The target was an OsmC family protein from Sphingomonas.

Target sequence: MIRTLHEEPAPASAQTAGETAVAEATGEGLYQVRVRTGGHSFLMDEPIDYGGLATGPNPFDLLRAALGACTLMTMKLYAQRKGWTLDRLRVHVTHSKGSAGARDRFDRVIELGDVTEEQREGLLRIAQRCPVHLLLDRGADVTVSLADAAVAA

Starting minibinder sequence: SSPASRAEAEALFVEVTALFAEVKRLAPGLAQVPDPEKRETRQLIFRNAPKFFRKIEAKRASGDVAGAIKILKIGRRFYKQVIAIFRQPN

Here is the predicted structure of the unmutated complex.
């Protein structure tokens, strides 16, 4: 069944239901946070200019990184399915804050090695279908709640 | 730039240099922090300390006195935080 899907990109960062990321202040510095997600642990922080200790990427660093990694992974999977070998692939991501009322902008610049016109066109097309691109473009419902006091105790 | 601004920048530079010197004095003790996660995070903080001082030096050398005052005030806050962290007992 899986092999019958036409040109559908496999999500490079597909997640199972119920996956949880946990962020917890380390108690060192104003912004330093330990994040545990997907069986990995790492620090996040803020730049020194913003009162942090620069001990890890900040939230928008990771948003740019997630878009870039997702784009690259999607392109590599697509190339693999086509039987194409990509010698060099890098994705550069920048972010521009929108003014009041305007949407933020994410821009990607993709480095490719020598590729045919067909390969170039297909790779650019699939780059716009990575799951993180689609999420950012459509938006999402975002909610917040507090843990129940009985459960938190 | 005014003489008052240049005097302020110089006074801040002396202060920040002394704070950075104290950070360097405390750094060898980081090897003795028993919790490996805390040891690693403090060592990473120390790796940032000389990098940021080089940024301060570069801005000061550029002749941008207002910019130098701004980055020096940021540096003063940063190095005071680092000192407080490195002095915490374990």
């Amino acid at each position: 069944m899986i092999r019958t899907l036409h040109e559908e990109p496999a999500p490079a960062s597909a997640q199972t239901a119920g996956e949880t990321a946990v962020a917890e202040a380390t108690g060192e510095g104003l912004y330093q946070v330990r994040v545990r997600t997907g069986g990995h642990s790492f620090l996040m922080d803020e730049p020194i200019d913003y009162g942090g200790l620069a001990t890890g990427p900040n939230p928008f660093d990771l948003l740019r990184a997630a878009l870039g990694a997702c784009t690259l992974m999607t392109m590599k999977l697509y190339a693999q399915r086509k039987g194409w070998t990509l010698d060099r692939l890098r994705v550069h991501v920048t972010h521009s804050k929108g003014s009041a009322g305007a949407r933020d902008r994410f821009d990607r610049v993709i480095e490719l090695g020598d590729v045919t016109e067909e390969q170039r066109e297909g790779l650019l097309r699939i780059a716009q279908r990575c799951p993180v691109h689609l999420l950012l473009d459509r938006g999402a419902d975002v909610t917040v709640s507090l843990a129940d006091a009985a459960v938190a105790a | 730039s005014s003489p008052a601004s240049r005097a302020e920048a110089e006074a801040l530079f002396v202060e920040v240099t002394a704070l950075f010197a104290e950070v360097k004095r405390l750094a060898p003790g980081l090897a003795q922090v028993p919790d490996p996660e805390k040891r690693e995070t403090r060592q990473l903080i120390f790796r940032n300390a000389p990098k940021f001082f080089r940024k301060i030096e570069a801005k000061r050398a550029s002749g941008d006195v207002a910019g130098a005052i701004k980055i020096l005030k940021i540096g003063r806050r940063f190095y005071k935080q680092v000192i407080a962290i490195f002095r915490q007992p374990n």

All structures and outcomes described here were predicted by computation, and none was measured in an experiment.

The first variant carried T41S in helix 2 of the binder, where Thr41 rested against the target's Leu43. Predicted affinity rose sharply, and the variant became the incumbent. Ser41 exchanged the Leu43 contact for hydrogen bonds to target Glu28 and Gln32, while binder Glu40 gained a salt bridge to target Arg34. Removing the threonine methyl group probably left the hydroxyl freer to turn toward polar partners.

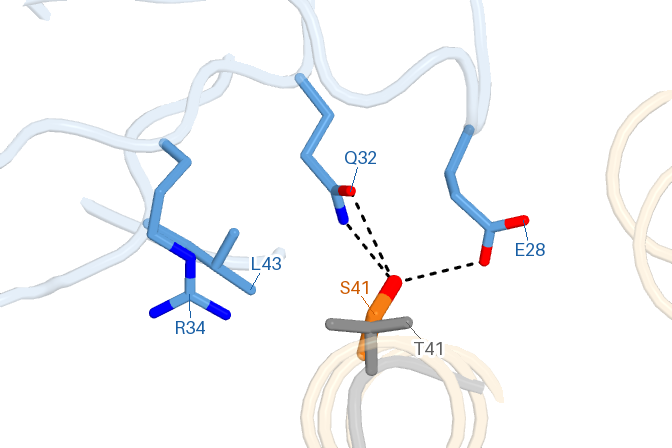
T41S, with the old side chain in gray, the new one in orange and target residues Glu28, Gln32, Arg34 and Leu43 in blue. Only one of the repeated predictions is pictured each time, with dashes for its possible hydrogen bonds; the description keeps to bonds found in a majority of the models.

F53Y added a hydroxyl to binder Phe53, a helix 2 residue with no persistent contact with the target. The variant scored about level with the incumbent and was not kept. Tyr53 also stayed clear of the target, which likely explains why the extra polar group mattered little.

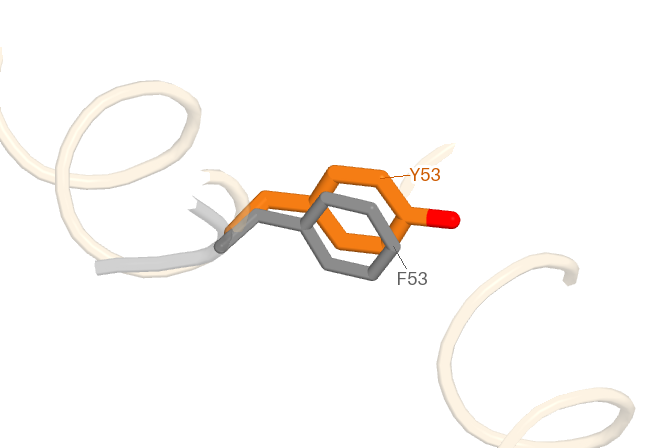
F53Y, with no target residue near enough to be drawn.

I45W put tryptophan in place of binder Ile45, which lay on helix 2 against target Leu53 and Thr55. The calculation strongly disfavored it. Trp45 touched Leu53 and Glu28 but no longer Thr55, and binder Arg42 lost its packing against Glu28. The indole ring may have been too large for the isoleucine's site, intruding on the space used by the arginine.

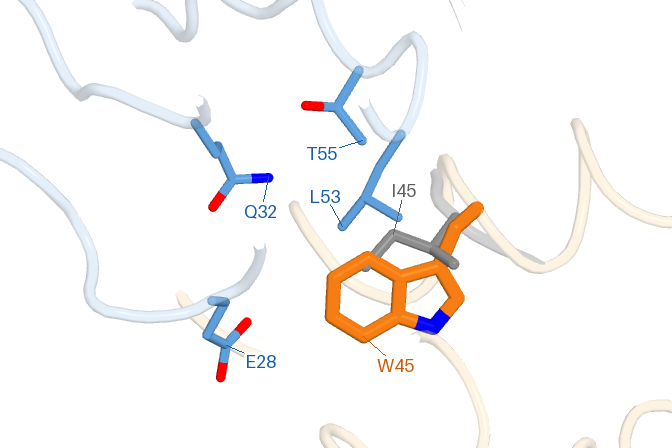
I45W beside target Glu28, Gln32, Leu53 and Thr55.

S41R replaced the binder serine that hydrogen-bonded to target Glu28 and Gln32. This variant scored below the incumbent, so serine stayed. Arg41 kept a hydrogen bond to Gln32, formed a salt bridge with Glu28 and lay against target Thr26 and Leu43. However, binder Glu37 lost its packing against target Arg34, binder Glu40 its salt bridge to the same residue, and binder Arg42 its packing against Glu28. The long side chain seemed to cost its neighbors more than it contributed.

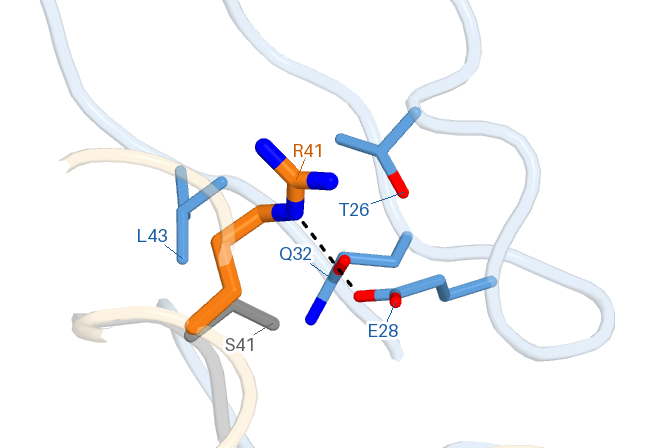
S41R among target Thr26, Glu28, Gln32 and Leu43.

In helix 1 of the binder, F13Y altered a phenylalanine that had no regular partner on the target. Predicted affinity hardly moved, and the incumbent stood. Tyr13 found no partner either, consistent with a position outside the interface.

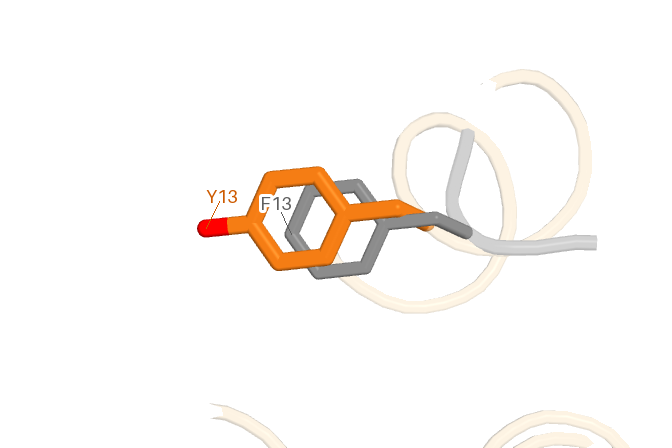
F13Y, with no target residue within drawing range.

E37D shortened binder Glu37, which reached from helix 2 to form salt bridges with Arg34 and Arg36 on a target strand and also packed against Arg34. The mutation was computed to be roughly neutral and was not adopted. Asp37 preserved the salt bridges without the packing, suggesting that negative charge mattered more here than side-chain length.

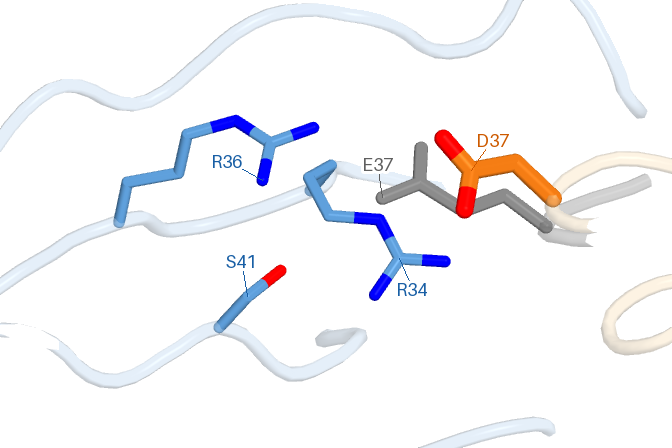
E37D with the target's Arg34, Arg36 and Ser41.

R42F introduced an aromatic ring at binder Arg42, a helix 2 residue that both leaned on target Glu28 and paired with its charge. By the model, the variant was far less likely to bind, and it was dropped. It could not be placed reliably on the target, so no contacts could be assigned to Phe42. A plausible cause was the loss of the salt bridge, since phenylalanine offers no positive charge to a carboxylate.

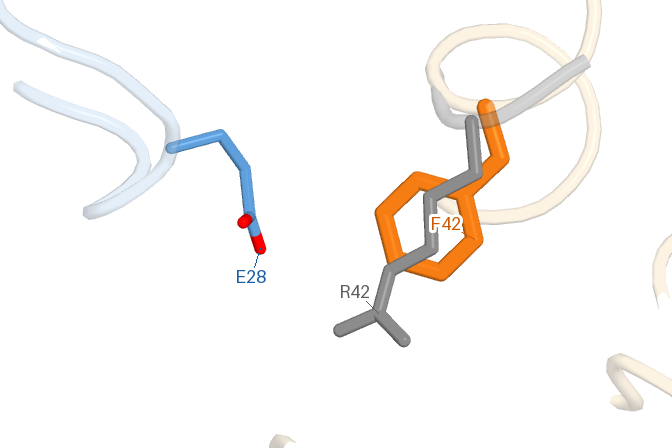
R42F and target Glu28.

S41V substituted valine for binder Ser41, the hydrogen-bond partner of target Glu28 and Gln32. Predicted affinity fell steeply, and serine was again retained. No dependable bound arrangement emerged. Valine has the branched shape of threonine but lacks its hydroxyl, so the variants at this position together suggested a preference for a small, unbranched side chain able to form hydrogen bonds.

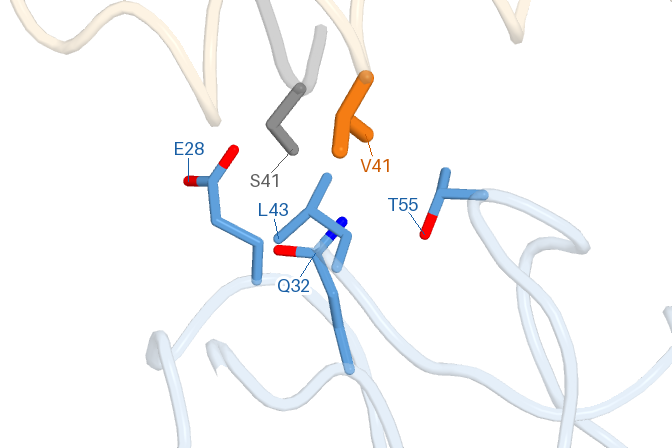
S41V laid onto the incumbent's pose, with target Glu28, Gln32, Leu43 and Thr55.

On helix 3, F78V reduced the size of binder Phe78, whose ring contacted the target loop residues Ile48 and Leu53. The mutation was computed to be highly unfavorable and was discarded. Val78 reached only Ile48, and binder Gln81 also lost contact with Leu53. Although hydrophobic, valine was probably too short to span this nonpolar patch.

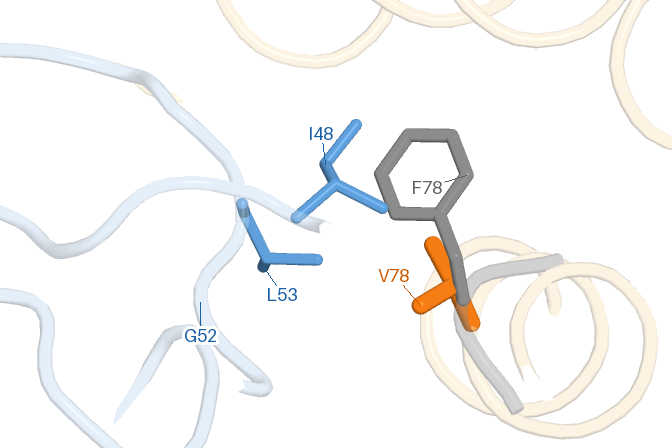
F78V next to target Ile48, Gly52 and Leu53.

P50I replaced binder Pro50, which sat in helix 2 without any lasting target contact. The variant scored above the incumbent and took its place, so later variants carried both T41S and P50I. Ile50 did not engage the target either, but binder Gln81 gained hydrogen bonds to the backbone of target Leu30 and Gly51. Meanwhile, target Arg34 lost its salt bridge with binder Glu40, and target Glu28 lost both the hydrogen bond from binder Ser41 and the packing from binder Arg42. These mixed changes did not clearly explain the gain. Proline lacks the backbone amide hydrogen used in helical bonding, so replacing it may have steadied helix 2 and adjusted how the binder sat.

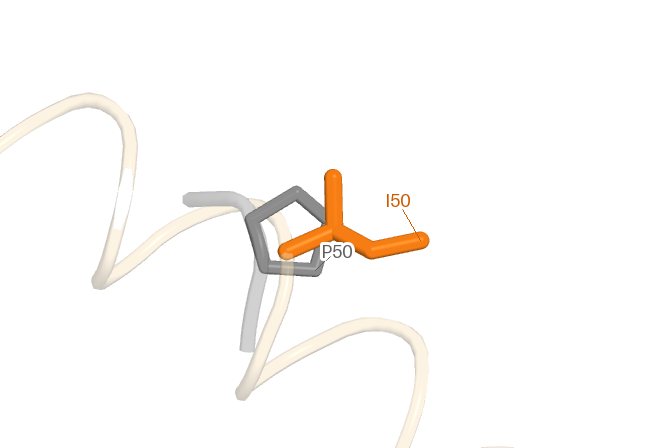
P50I, with no target residue close enough to appear.

Q88R changed binder Gln88, a loop residue that only grazed target Gly27 and Glu28. The calculation showed no real preference, and glutamine remained. Arg88 made a hydrogen bond to the Gly27 backbone, but a bond from a presumably mobile loop near the chain end may have been worth little.

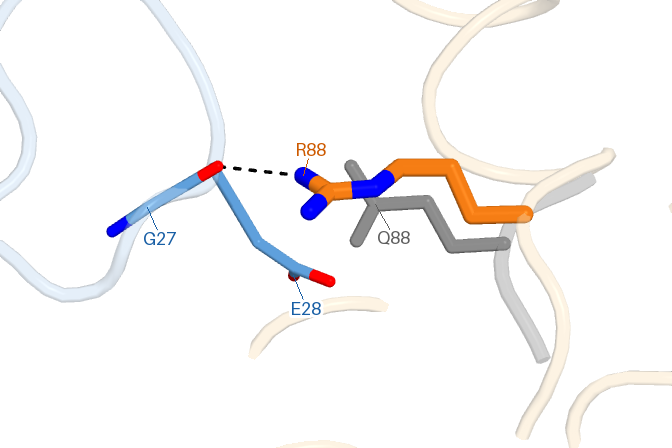
Q88R near target Gly27 and Glu28.

F13Y was then tried on the new incumbent, in which binder Phe13 still lay off the interface. The two designs scored about alike, and the mutation was left out. As before, the tyrosine formed no stable contact with the target.

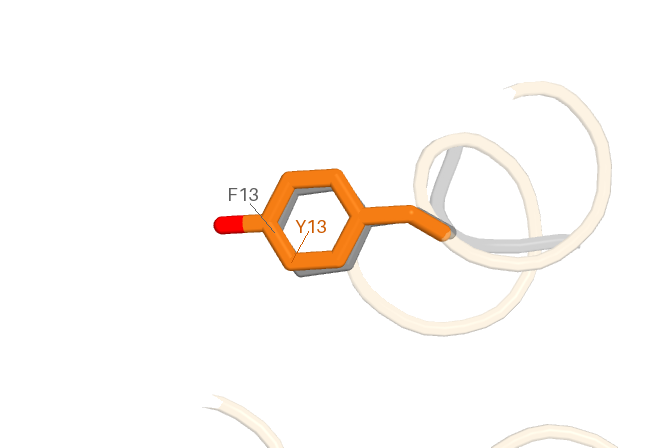
F13Y in the design carrying P50I, with no target residue near enough to show.

F78P placed proline in helix 3 at binder Phe78, which bridged target Ile48 and Leu53. The variant scored far below the incumbent. Pro78 touched only Ile48, while binder Gln81 lost its packing against Leu53 and its hydrogen bonds to the backbone of target Leu30 and Gly51. As with valine, the missing ring was a likely cause, and proline may also have distorted the helix that positioned Gln81.

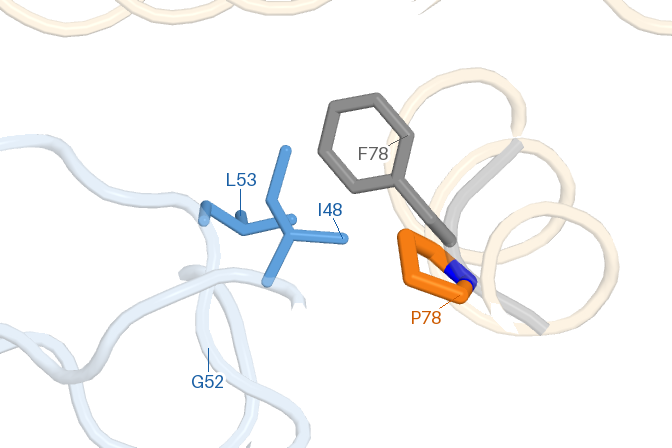
F78P with target Ile48, Gly52 and Leu53.

I45V trimmed one carbon from binder Ile45, which contacted target Leu53 and Thr55. By the model, binding was about as likely as before, and isoleucine was kept. Val45 held on to Leu53 but not Thr55. The Thr55 contact thus appeared dispensable, which pointed to excess bulk as the more likely problem with tryptophan at this position.

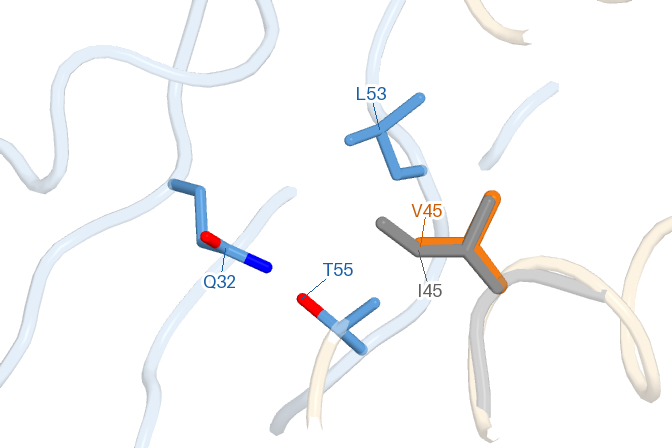
I45V alongside target Gln32, Leu53 and Thr55.

I85K brought a positive charge to helix 3 at binder Ile85, which nestled against target Glu28 and Leu53. It was heavily disfavored by the calculation and was not carried forward. Lys85 still packed against Glu28, adding a salt bridge to it and a hydrogen bond to the backbone of target Gly27. The Leu53 contact disappeared, however, as did the bond from binder Gln81 to the backbone of target Gly51. The new polar interactions probably could not repay these losses and the cost of stripping water from a charged group.

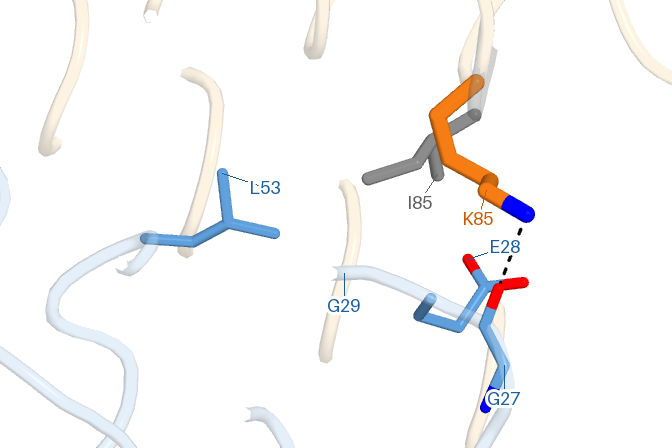
I85K with target Gly27, Glu28, Gly29 and Leu53.

The best design overall combined T41S and P50I. It scored far above the starting design, and its interface was predicted with confidence.

Final sequence: SSPASRAEAEALFVEVTALFAEVKRLAPGLAQVPDPEKRESRQLIFRNAIKFFRKIEAKRASGDVAGAIKILKIGRRFYKQVIAIFRQPN

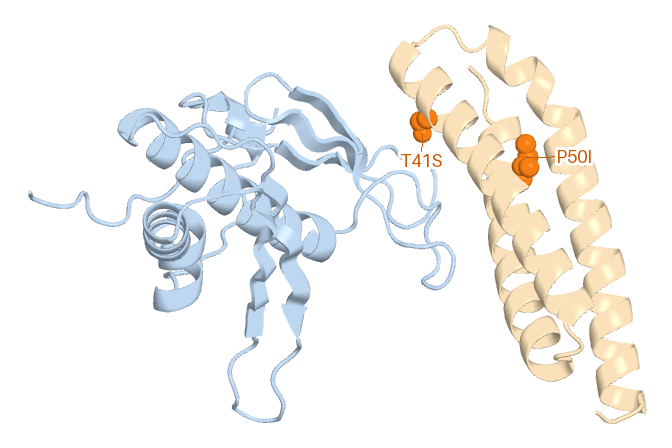
The final complex, with the target in pale blue, the binder in pale orange and the side chains introduced by T41S and P50I as orange spheres.

Taken together, the predictions favored a binder that covered the target's Ile48 and Leu53 with well-fitted hydrophobic side chains from helices 2 and 3. This meant a large ring at binder position 78, isoleucine or valine at 45, and isoleucine rather than lysine at 85. Binder Leu44, Phe52 and Ile74 extended the packing, and binder Asn48 and Gln81 hydrogen-bonded to the backbone of the target's loops, although none of these was tested by mutation. The favored polar contacts came from an acidic residue at binder position 37 facing target Arg34 and Arg36, a small serine at 41 bonding to target Gln32, and arginine at 42 pairing with target Glu28. Away from the contact surface, isoleucine was preferred to proline at binder position 50. The changes to avoid, by the model, were great bulk at 45, a long or branched side chain at 41, an uncharged ring at 42, valine or proline at 78, and new polar contacts at 85 made at the expense of packing against target Leu53.